Mutating a minibinder against an Aureispira ABC transporter domain-containing protein

Our target is an ABC transporter domain-containing protein from Aureispira.

Here is the target sequence: MLNIKNLTVSYQKDRILNALNIEFKAGEIHGILGMNGAGKSTFFNSICGLKSIDSGECLYQNEWVNSDHISFMQTHTYFYPYMKGIEYLQLIGKQNPTFDPHHWNQIFELPLNQLVENYSTGMKKKLVFIGVLAQDRPILILDEPFNGVDIESNEKIIQILDYLRKKGRSILLSSHIIHSLTDCCDKVSYLKNGVFARTYLQEDFNELQILVKELVRQDVADVLDALD

And here is the starting minibinder: MRDFRDFVKILDEVEESKENGEDSEESAVEIVEKIIEKAEEEGPDLDVDMLFHLLQQVLREYSSDEEENYEAQRAIREFFERILKKRRRER

The two are predicted to dock like this:
């Protein structure tokens, strides 16, 4: 169990996360919904130890969560000049000597001996996802994993995540697209104003979809009214 | 558990300097070089994937233009090439 207690994080003097509380269970896919700028990446970076926190605790099984617990996929990955796909996987899989990049790549069929700079955005995301699998850790944190990936490959990713959930992994994933979350998650938590306003279970996903539709309607209405 | 906080402190110090209005802002290349220097002091037990992610954050947040970003990327590539070659030799 990953347990986040009273997490407060500021960026450039702005409070982004505001005494936030949430727990993530083994064997669950837990979605995080938030508008761009709501603090999803700040939240993930804080848990991963990549961002200093003002206060609070991030505990895995009652100890501070650390890099041995987490495989992290960031929203955007820079690949260095002249880096081949296989070289990326060798780098990220350093700590797992049993990792065979060709095993997982049977599913995605990426050209591992070619330069990553020649990959599409979707191919780059699939490569990073294979890197997450290579680390084989109990917690997977996936920031916008479906964005820019073709429909067939997204279905493959979902099937792999379902497999890992059944093996007892804890999976956190973010999206700004509600349909992507409701298709694969056991529950979805809505990040707003630095806190999780509500957690929706699968039986409540219709309410979540109605909420998102109303928020979009209100934003559009406010702009149209101002144009008068 | 390896204490990665010392690497994050490098970024905290950069932010403190900006808030105090001291010298000109450090470039992404300079920040990358500080992180690499510290990583080489730590030796072969580096947390390579966490280091990779921290360097991604530097590229995203501290590059002023595409040319500076690319130069920082080259410095990082040369560092990771050395790490990969060391693993091969140890076998």
């Amino acid at each position: 169990m990953l347990n986040i207690k009273n997490l407060t994080v500021s960026y450039q003097k702005d409070r982004i996360l505001n005494a936030l509380n949430i727990e993530f269970k083994a064997g669950e896919i837990h979605g995080i919904l938030g508008m761009n700028g709501a603090g999803k990446s700040t939240f993930f970076n804080s848990i991963c130890g990549l961002k200093s926190i003002d206060s609070g605790e991030c505990l895995y099984q009652n100890e501070w969560v650390n890099s041995d617990h987490i495989s992290f996929m960031q929203t955007h990955t820079y690949f260095y000049p002249y880096m081949k796909g296989i070289e990326y996987l060798q780098l990220i899989g350093k700590q797992n000597p049993t990792f065979d990049p060709h095993h997982w790549n049977q599913i995605f069929e990426l050209p591992l001996n070619q330069l990553v700079e020649n990959y599409s955005t979707g191919m780059k995301k699939k490569l990073v996802f294979i890197g997450v699998l290579a680390q084989d850790r109990p917690i997977l944190i996936l920031d916008e994993p479906f964005n820019g990936v073709d429909i067939e490959s997204n279905e493959k990713i979902i099937q792999i995540l379902d497999y890992l959930r059944k093996k007892g992994r804890s999976i956190l994933l973010s999206s700004h697209i509600i349909h992507s979350l409701t298709d694969c998650c056991d529950k979805v938590s809505y990040l707003k104003n630095g806190v999780f306003a509500r957690t929706y279970l699968q039986e409540d996903f219709n309410e979540l979809q109605i909420l998102v539709k109303e928020l979009v309607r209100q934003d559009v209405a406010d702009v149209l009214d101002a144009l008068d | 558990m390896r204490d990665f906080r010392d690497f994050v402190k490098i970024l905290d110090e950069v932010e403190e300097s900006k808030e105090n209005g001291e010298d000109s802002e450090e470039s992404a290349v300079e920040i990358v070089e500080k992180i690499i220097e510290k990583a080489e002091e730590e030796g072969p037990d580096l947390d390579v994937d966490m280091l990779f992610h921290l360097l991604q954050q530097v590229l995203r947040e501290y590059s002023s233009d595409e040319e500076e970003n690319y130069e920082a990327q080259r410095a990082i590539r040369e560092f990771f090439e050395r790490i990969l070659k060391k693993r091969r030799r140890e076998r």

The structures are computed, not measured, and every change in binding is a model's prediction for that variant.

We begin with His53→Ser, in the binder's third helix. The histidine lies against the target's Leu50, Phe72 and Gln74, and hydrogen bonds to Gln74 and the backbone of Phe72. Predicted binding is weaker, so the starting design remains our incumbent, the best so far. Serine still touches Leu50, and its backbone bonds to Gln74, but it loses Phe72. That loss may be the cost, at least in this version of the interface.

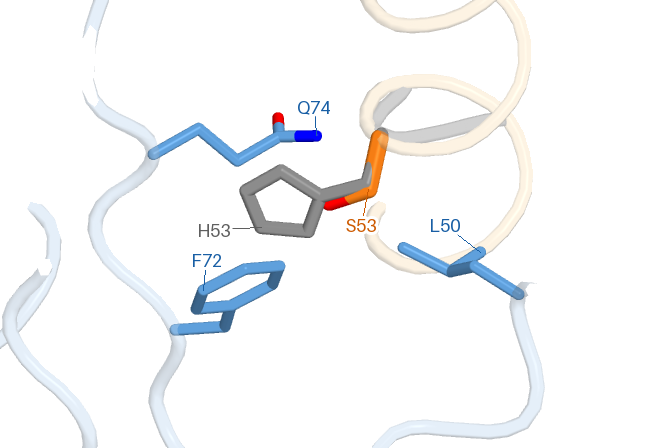
His53→Ser, with the old side chain in gray, the new in orange, and the target's Leu50, Phe72 and Gln74 in blue. The close-ups each come from a single predicted structure, whose polar contacts are dashed; a bond that most other predictions lack is treated as absent in the text.

Next is Glu19→Gln, in the first helix, where the glutamate rests against the target's Lys13. Predicted binding is essentially unchanged, and the incumbent stays. Glutamine touches both Lys13 and the neighboring Gln12, which suggests that a negative charge here contributes little.

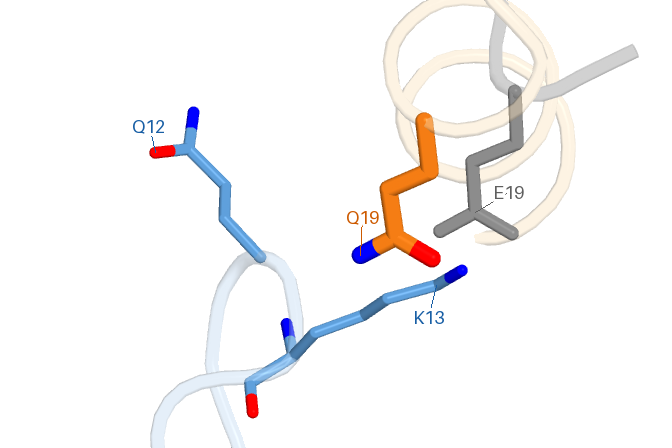
Glu19→Gln beside the target's Gln12 and Lys13.

Now take Arg77→Glu, in the fourth helix. The arginine lies along the target's Tyr80 and Pro81 and hydrogen bonds to the proline's backbone. Predicted affinity falls sharply, and the mutation is dropped. Glutamate keeps only the contact with Pro81, and amid other shifts, the binder's Phe52 loses the target's Tyr88 and Ile92. A shorter, negative side chain that cannot donate a hydrogen bond probably suits this loop poorly.

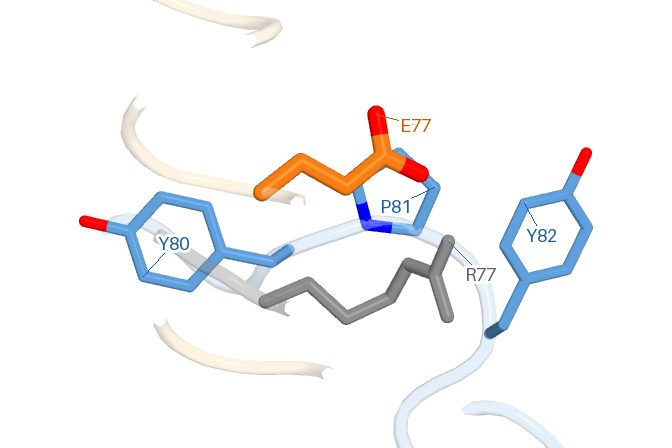
Arg77→Glu with the target's Tyr80, Pro81 and Tyr82.

Farther along that helix comes Arg87→Ile. This arginine hydrogen bonds to the backbone of the target's Gln90 and leans on Lys94. The mutation is predicted to boost binding, and this design becomes the incumbent. Isoleucine sits against the target's Leu91 and Lys94, plausibly adding hydrophobic contact while removing a positive charge next to the lysine. Other contacts move too, with the binder's Asp47 gaining a salt bridge to the target's Arg137.

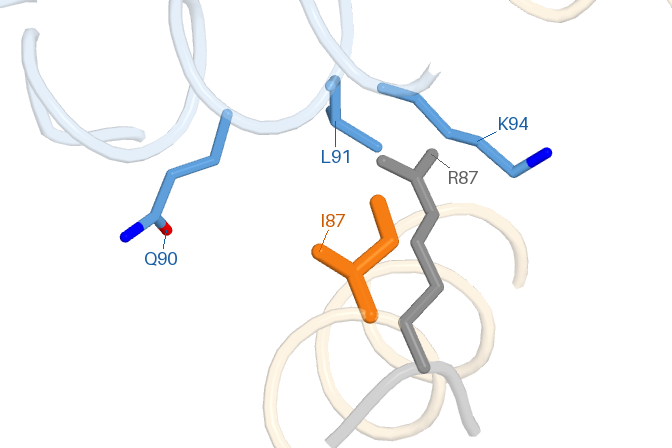
Arg87→Ile with the target's Gln90, Leu91 and Lys94.

On that background we have Gln73→Tyr/Arg91→Asn. Gln73, in the fourth helix, touches the target's Pro81, while Arg91, at the binder's tail, has no lasting partner. Predicted affinity holds about level, and neither mutation is kept. Tyrosine adds contact with the target's Tyr80, and the asparagine stays free, so the extra aromatic contact brings no evident benefit in this pair.

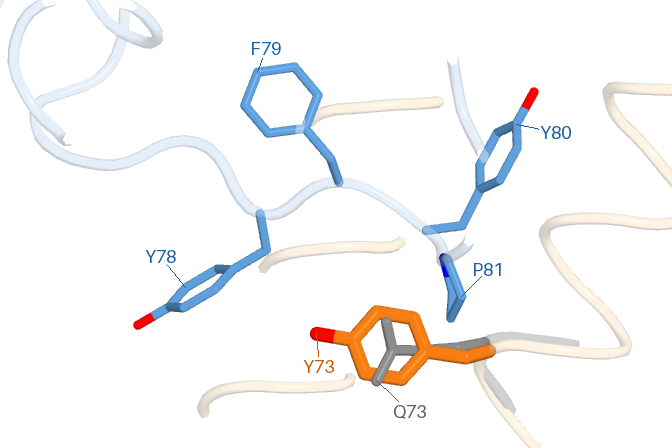
Gln73→Tyr beside the target's loop from Tyr78 to Pro81.

Another pair is Arg77→Lys/Ile87→Met. In the incumbent, Arg77 lies against the target's Tyr80 and Tyr82, and Ile87 against Leu91 and Lys94. Predicted binding is about the same, so the incumbent stands. Lysine reaches both tyrosines and Pro81, while methionine trades Leu91 for Gln90. Compared with glutamate, lysine suggests that position 77 prefers a long, positive side chain, though these two mutations could be offsetting each other.

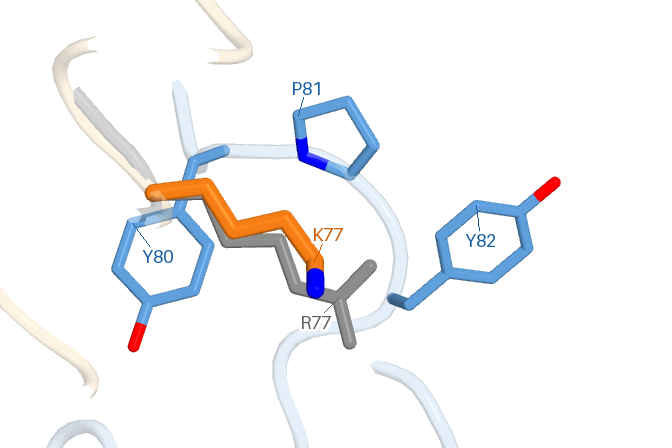
Arg77→Lys with the target's Tyr80, Pro81 and Tyr82.

Back in the third helix, consider Phe52→Leu. The ring sits among the target's Tyr80, Met83 and Tyr88. Predicted affinity rises, and Leu52 joins Ile87 in the incumbent. Leucine touches the target's Tyr78 instead. Elsewhere, the backbone of the binder's Leu46 gains a hydrogen bond to the target's Lys94, and the binder's Asp49 loses its salt bridge to Arg137. Perhaps the smaller side chain lets the helix settle differently, but the contacts alone don't explain the gain.

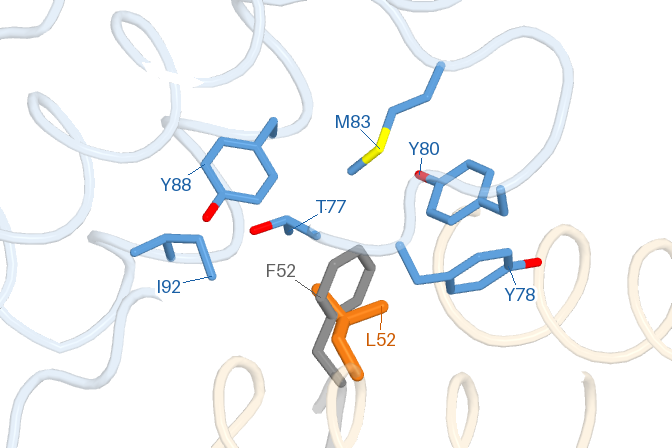
Phe52→Leu among the target's Tyr78, Tyr80, Met83 and Tyr88.

We return to position 73 with Gln73→Phe. The glutamine now touches the target's Tyr78 and Pro81 and hydrogen bonds to that tyrosine. By the model, this design is less likely to bind, and it is set aside. Phenylalanine keeps both neighbors but cannot make the hydrogen bond. That could explain why tyrosine seemed harmless earlier, when the glutamine had no such bond to lose.

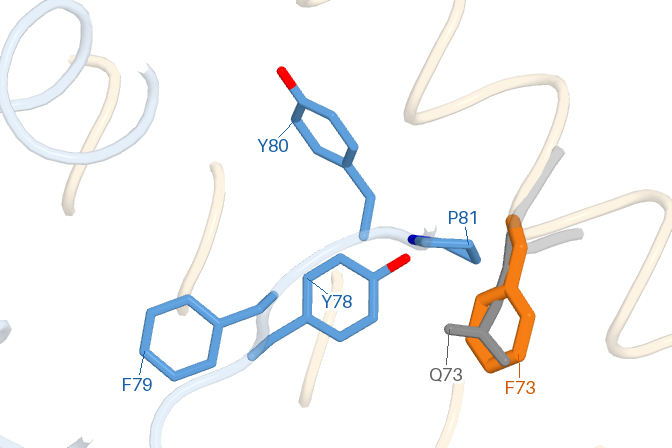
Gln73→Phe beside the target's loop from Tyr78 to Pro81.

Glu81→Asn changes a fourth-helix residue that sits near another negative charge, the target's Glu87. Predicted binding hardly moves, and Glu81 stays. Asparagine removes the like-charge pairing and only grazes the target's Tyr80, so any repulsion was probably mild.

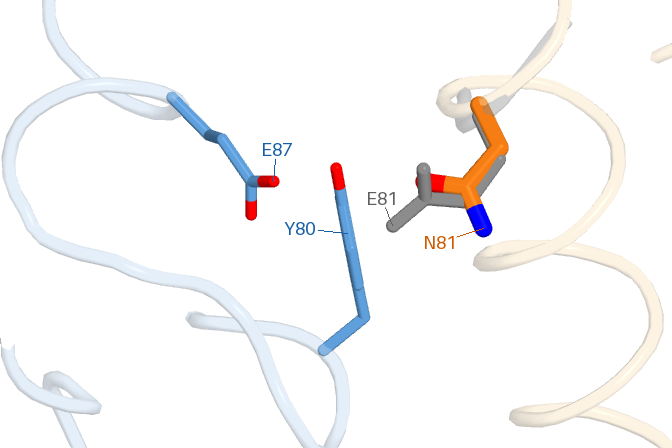
Glu81→Asn with the target's Tyr80 and Glu87.

What about Leu54→Ile? This third-helix leucine just brushes the target's Leu50. Predicted affinity is much the same, and the incumbent holds. Isoleucine makes fuller contact with Leu50, but the binder's His53 loses its bond to the backbone of the target's Phe72, so gains and losses may cancel.

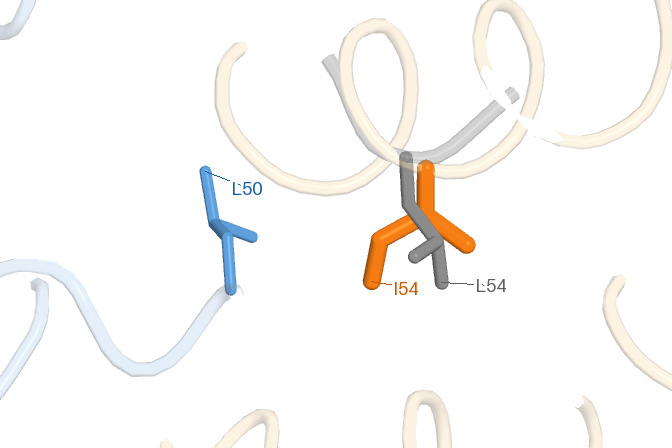
Leu54→Ile next to the target's Leu50.

Arg2→Lys takes us to the binder's opening loop, where the arginine skims the target's Asn66, Ser67 and Asp68. Predicted binding is effectively unchanged, and the mutation is left behind. Lysine forms a salt bridge with Asp68 and a backbone hydrogen bond with Ser67. Such contacts may be worth little at a chain end that is likely to be mobile.

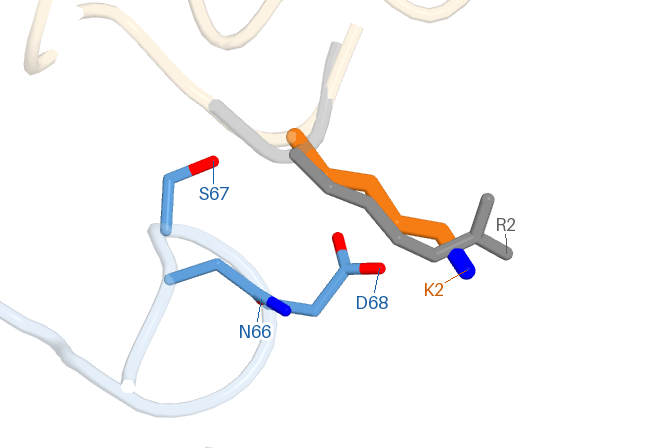
Arg2→Lys with the target's Asn66, Ser67 and Asp68.

In the loop before the third helix we have Leu46→Ile. The leucine's backbone hydrogen bonds to the target's Lys94. The model sees no real change in binding, so leucine stays. Isoleucine lacks that bond and has only marginal contact with Lys94 and Gln95, which suggests the bond is dispensable.

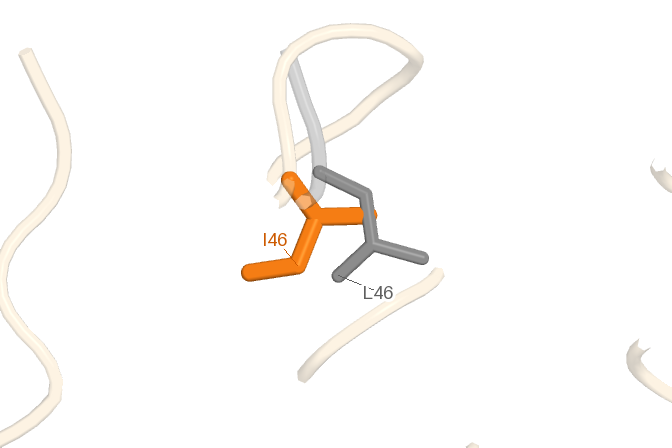
Leu46→Ile, with no target residue near enough to be drawn.

Now comes Phe80→Ile/Arg91→Ser. The binder's Phe80, in the fourth helix, rests against the target's Tyr80 and Leu91, while its Arg91 has no steady contact. The pair is predicted to diminish binding and is discarded. Isoleucine touches the same two residues, serine finds no partner, and the binder's Ile76 loses the target's Tyr78. Losing the broad aromatic ring is the likelier cause, but neither mutation is tested alone.

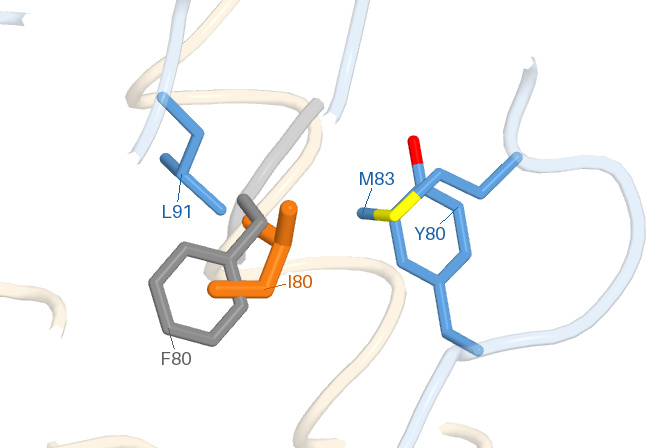
Phe80→Ile with the target's Tyr80, Met83 and Leu91.

Val48→Asn/Asp49→Gln alters the start of the third helix. The valine touches the target's Leu91 and Lys94, and the aspartate touches Ile92. Predicted binding is stronger, and both mutations enter the incumbent. Asparagine hydrogen bonds to the backbone of Leu91, while glutamine keeps Ile92 and bonds to the target's Tyr88. The binder's Asp47 also switches its hydrogen bond from the target's Ser67 to Gln135. Neutral amides seem to suit the polar groups around this hydrophobic patch, though we cannot divide the credit.

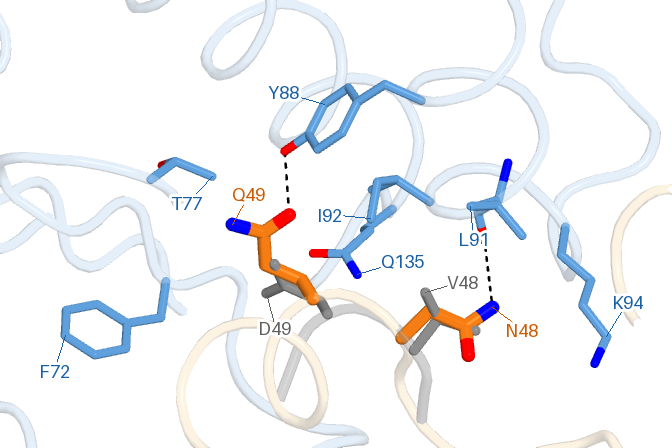
Val48→Asn/Asp49→Gln among the target's Tyr88, Leu91, Ile92, Lys94 and Gln135.

We revisit position 53 with His53→Ala. The histidine still touches the target's Leu50 and hydrogen bonds to Gln74 and the Phe72 backbone. Predicted affinity stays about level, and histidine is retained. Alanine scarcely reaches the target, but the binder's Gln56 picks up a bond to Gln74. That compensation might be why alanine is tolerated where serine was not, although the two were tried on different incumbents.

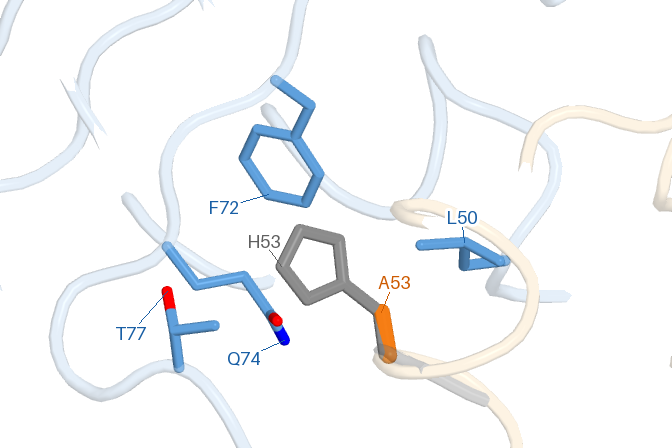
His53→Ala with the target's Leu50, Phe72, Gln74 and Thr77.

Next consider Val8→Leu/Leu46→Met. The first-helix valine touches the target's Leu50, and the loop leucine now only brushes Gln95. Predicted binding is about the same, and neither mutation is carried forward. Leu8 spreads across the target's Leu50, Lys51 and Ser52, while Met46 stays peripheral. The binder's Asp12 loses its hydrogen bond to Ser52, possibly offsetting the added contact.

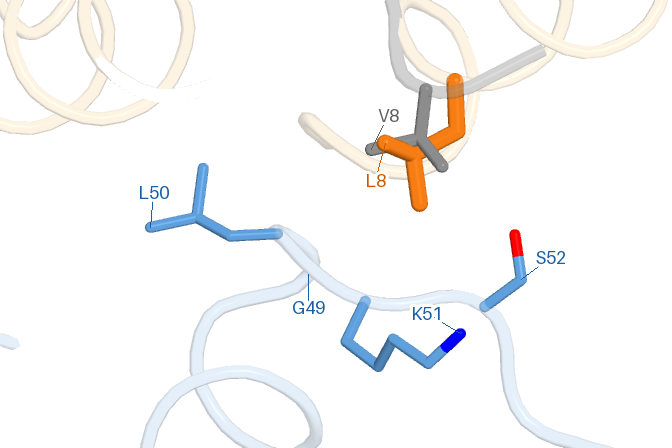
Val8→Leu beside the target's loop from Gly49 to Ser52.

Gln56→Gly removes a third-helix side chain that lies against the target's Tyr78 and hydrogen bonds to the backbone of His76. By the model, binding is about as likely as before, and the incumbent remains. Glycine hardly reaches Tyr78, while the binder's Gln49 gains a bond to the backbone of the target's Phe72, which may make up for the loss.

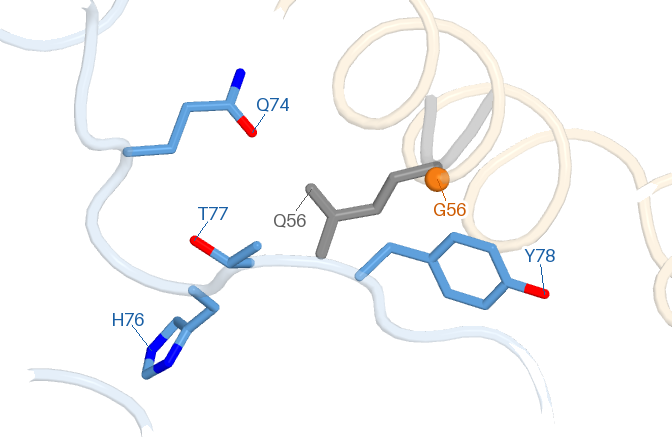
Gln56→Gly with the target's Gln74, His76, Thr77 and Tyr78.

The best design overall, then, carries Val48→Asn/Asp49→Gln/Phe52→Leu/Arg87→Ile. Its predicted binding is far stronger than that of the starting design, and the model is confident in its interface.

Here is its sequence: MRDFRDFVKILDEVEESKENGEDSEESAVEIVEKIIEKAEEEGPDLDNQMLLHLLQQVLREYSSDEEENYEAQRAIREFFERILKKIRRER

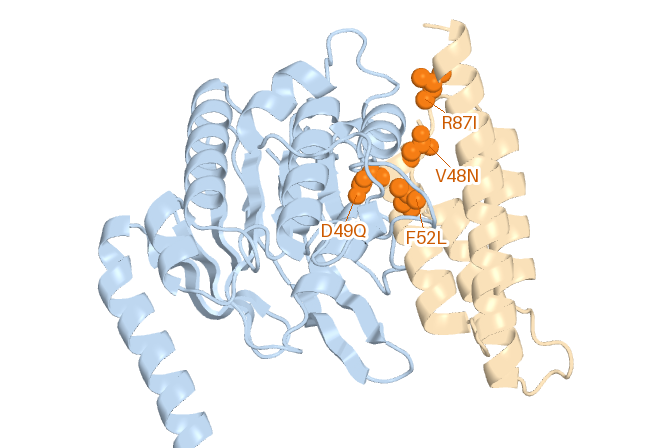
The final complex, with the target in pale blue, the binder in pale orange and the mutated side chains as orange spheres.

So what does this target want? The predictions favor a binder whose third and fourth helices cover the target's tyrosine-rich loop, from Tyr78 to Tyr82, and its helical patch around Tyr88, Leu91 and Ile92. On the binder, they favor leucine over phenylalanine at 52, hydrophobic isoleucine over arginine at 87, and the hydrogen-bonding pair of Asn48 and Gln49. They also favor keeping a long, positive side chain at 77, a glutamine at 73 that can bond to the target's Tyr78, and probably the aromatic ring at binder position 80.

The predictions argue against glutamate at 77, above all, and against phenylalanine at 73 and serine at 53, although histidine at 53 is not essential in the final background. Extra contacts from binder positions 2, 8, 19 and 54 bring no clear predicted gain, so a design should not be preferred merely because it touches more of the target.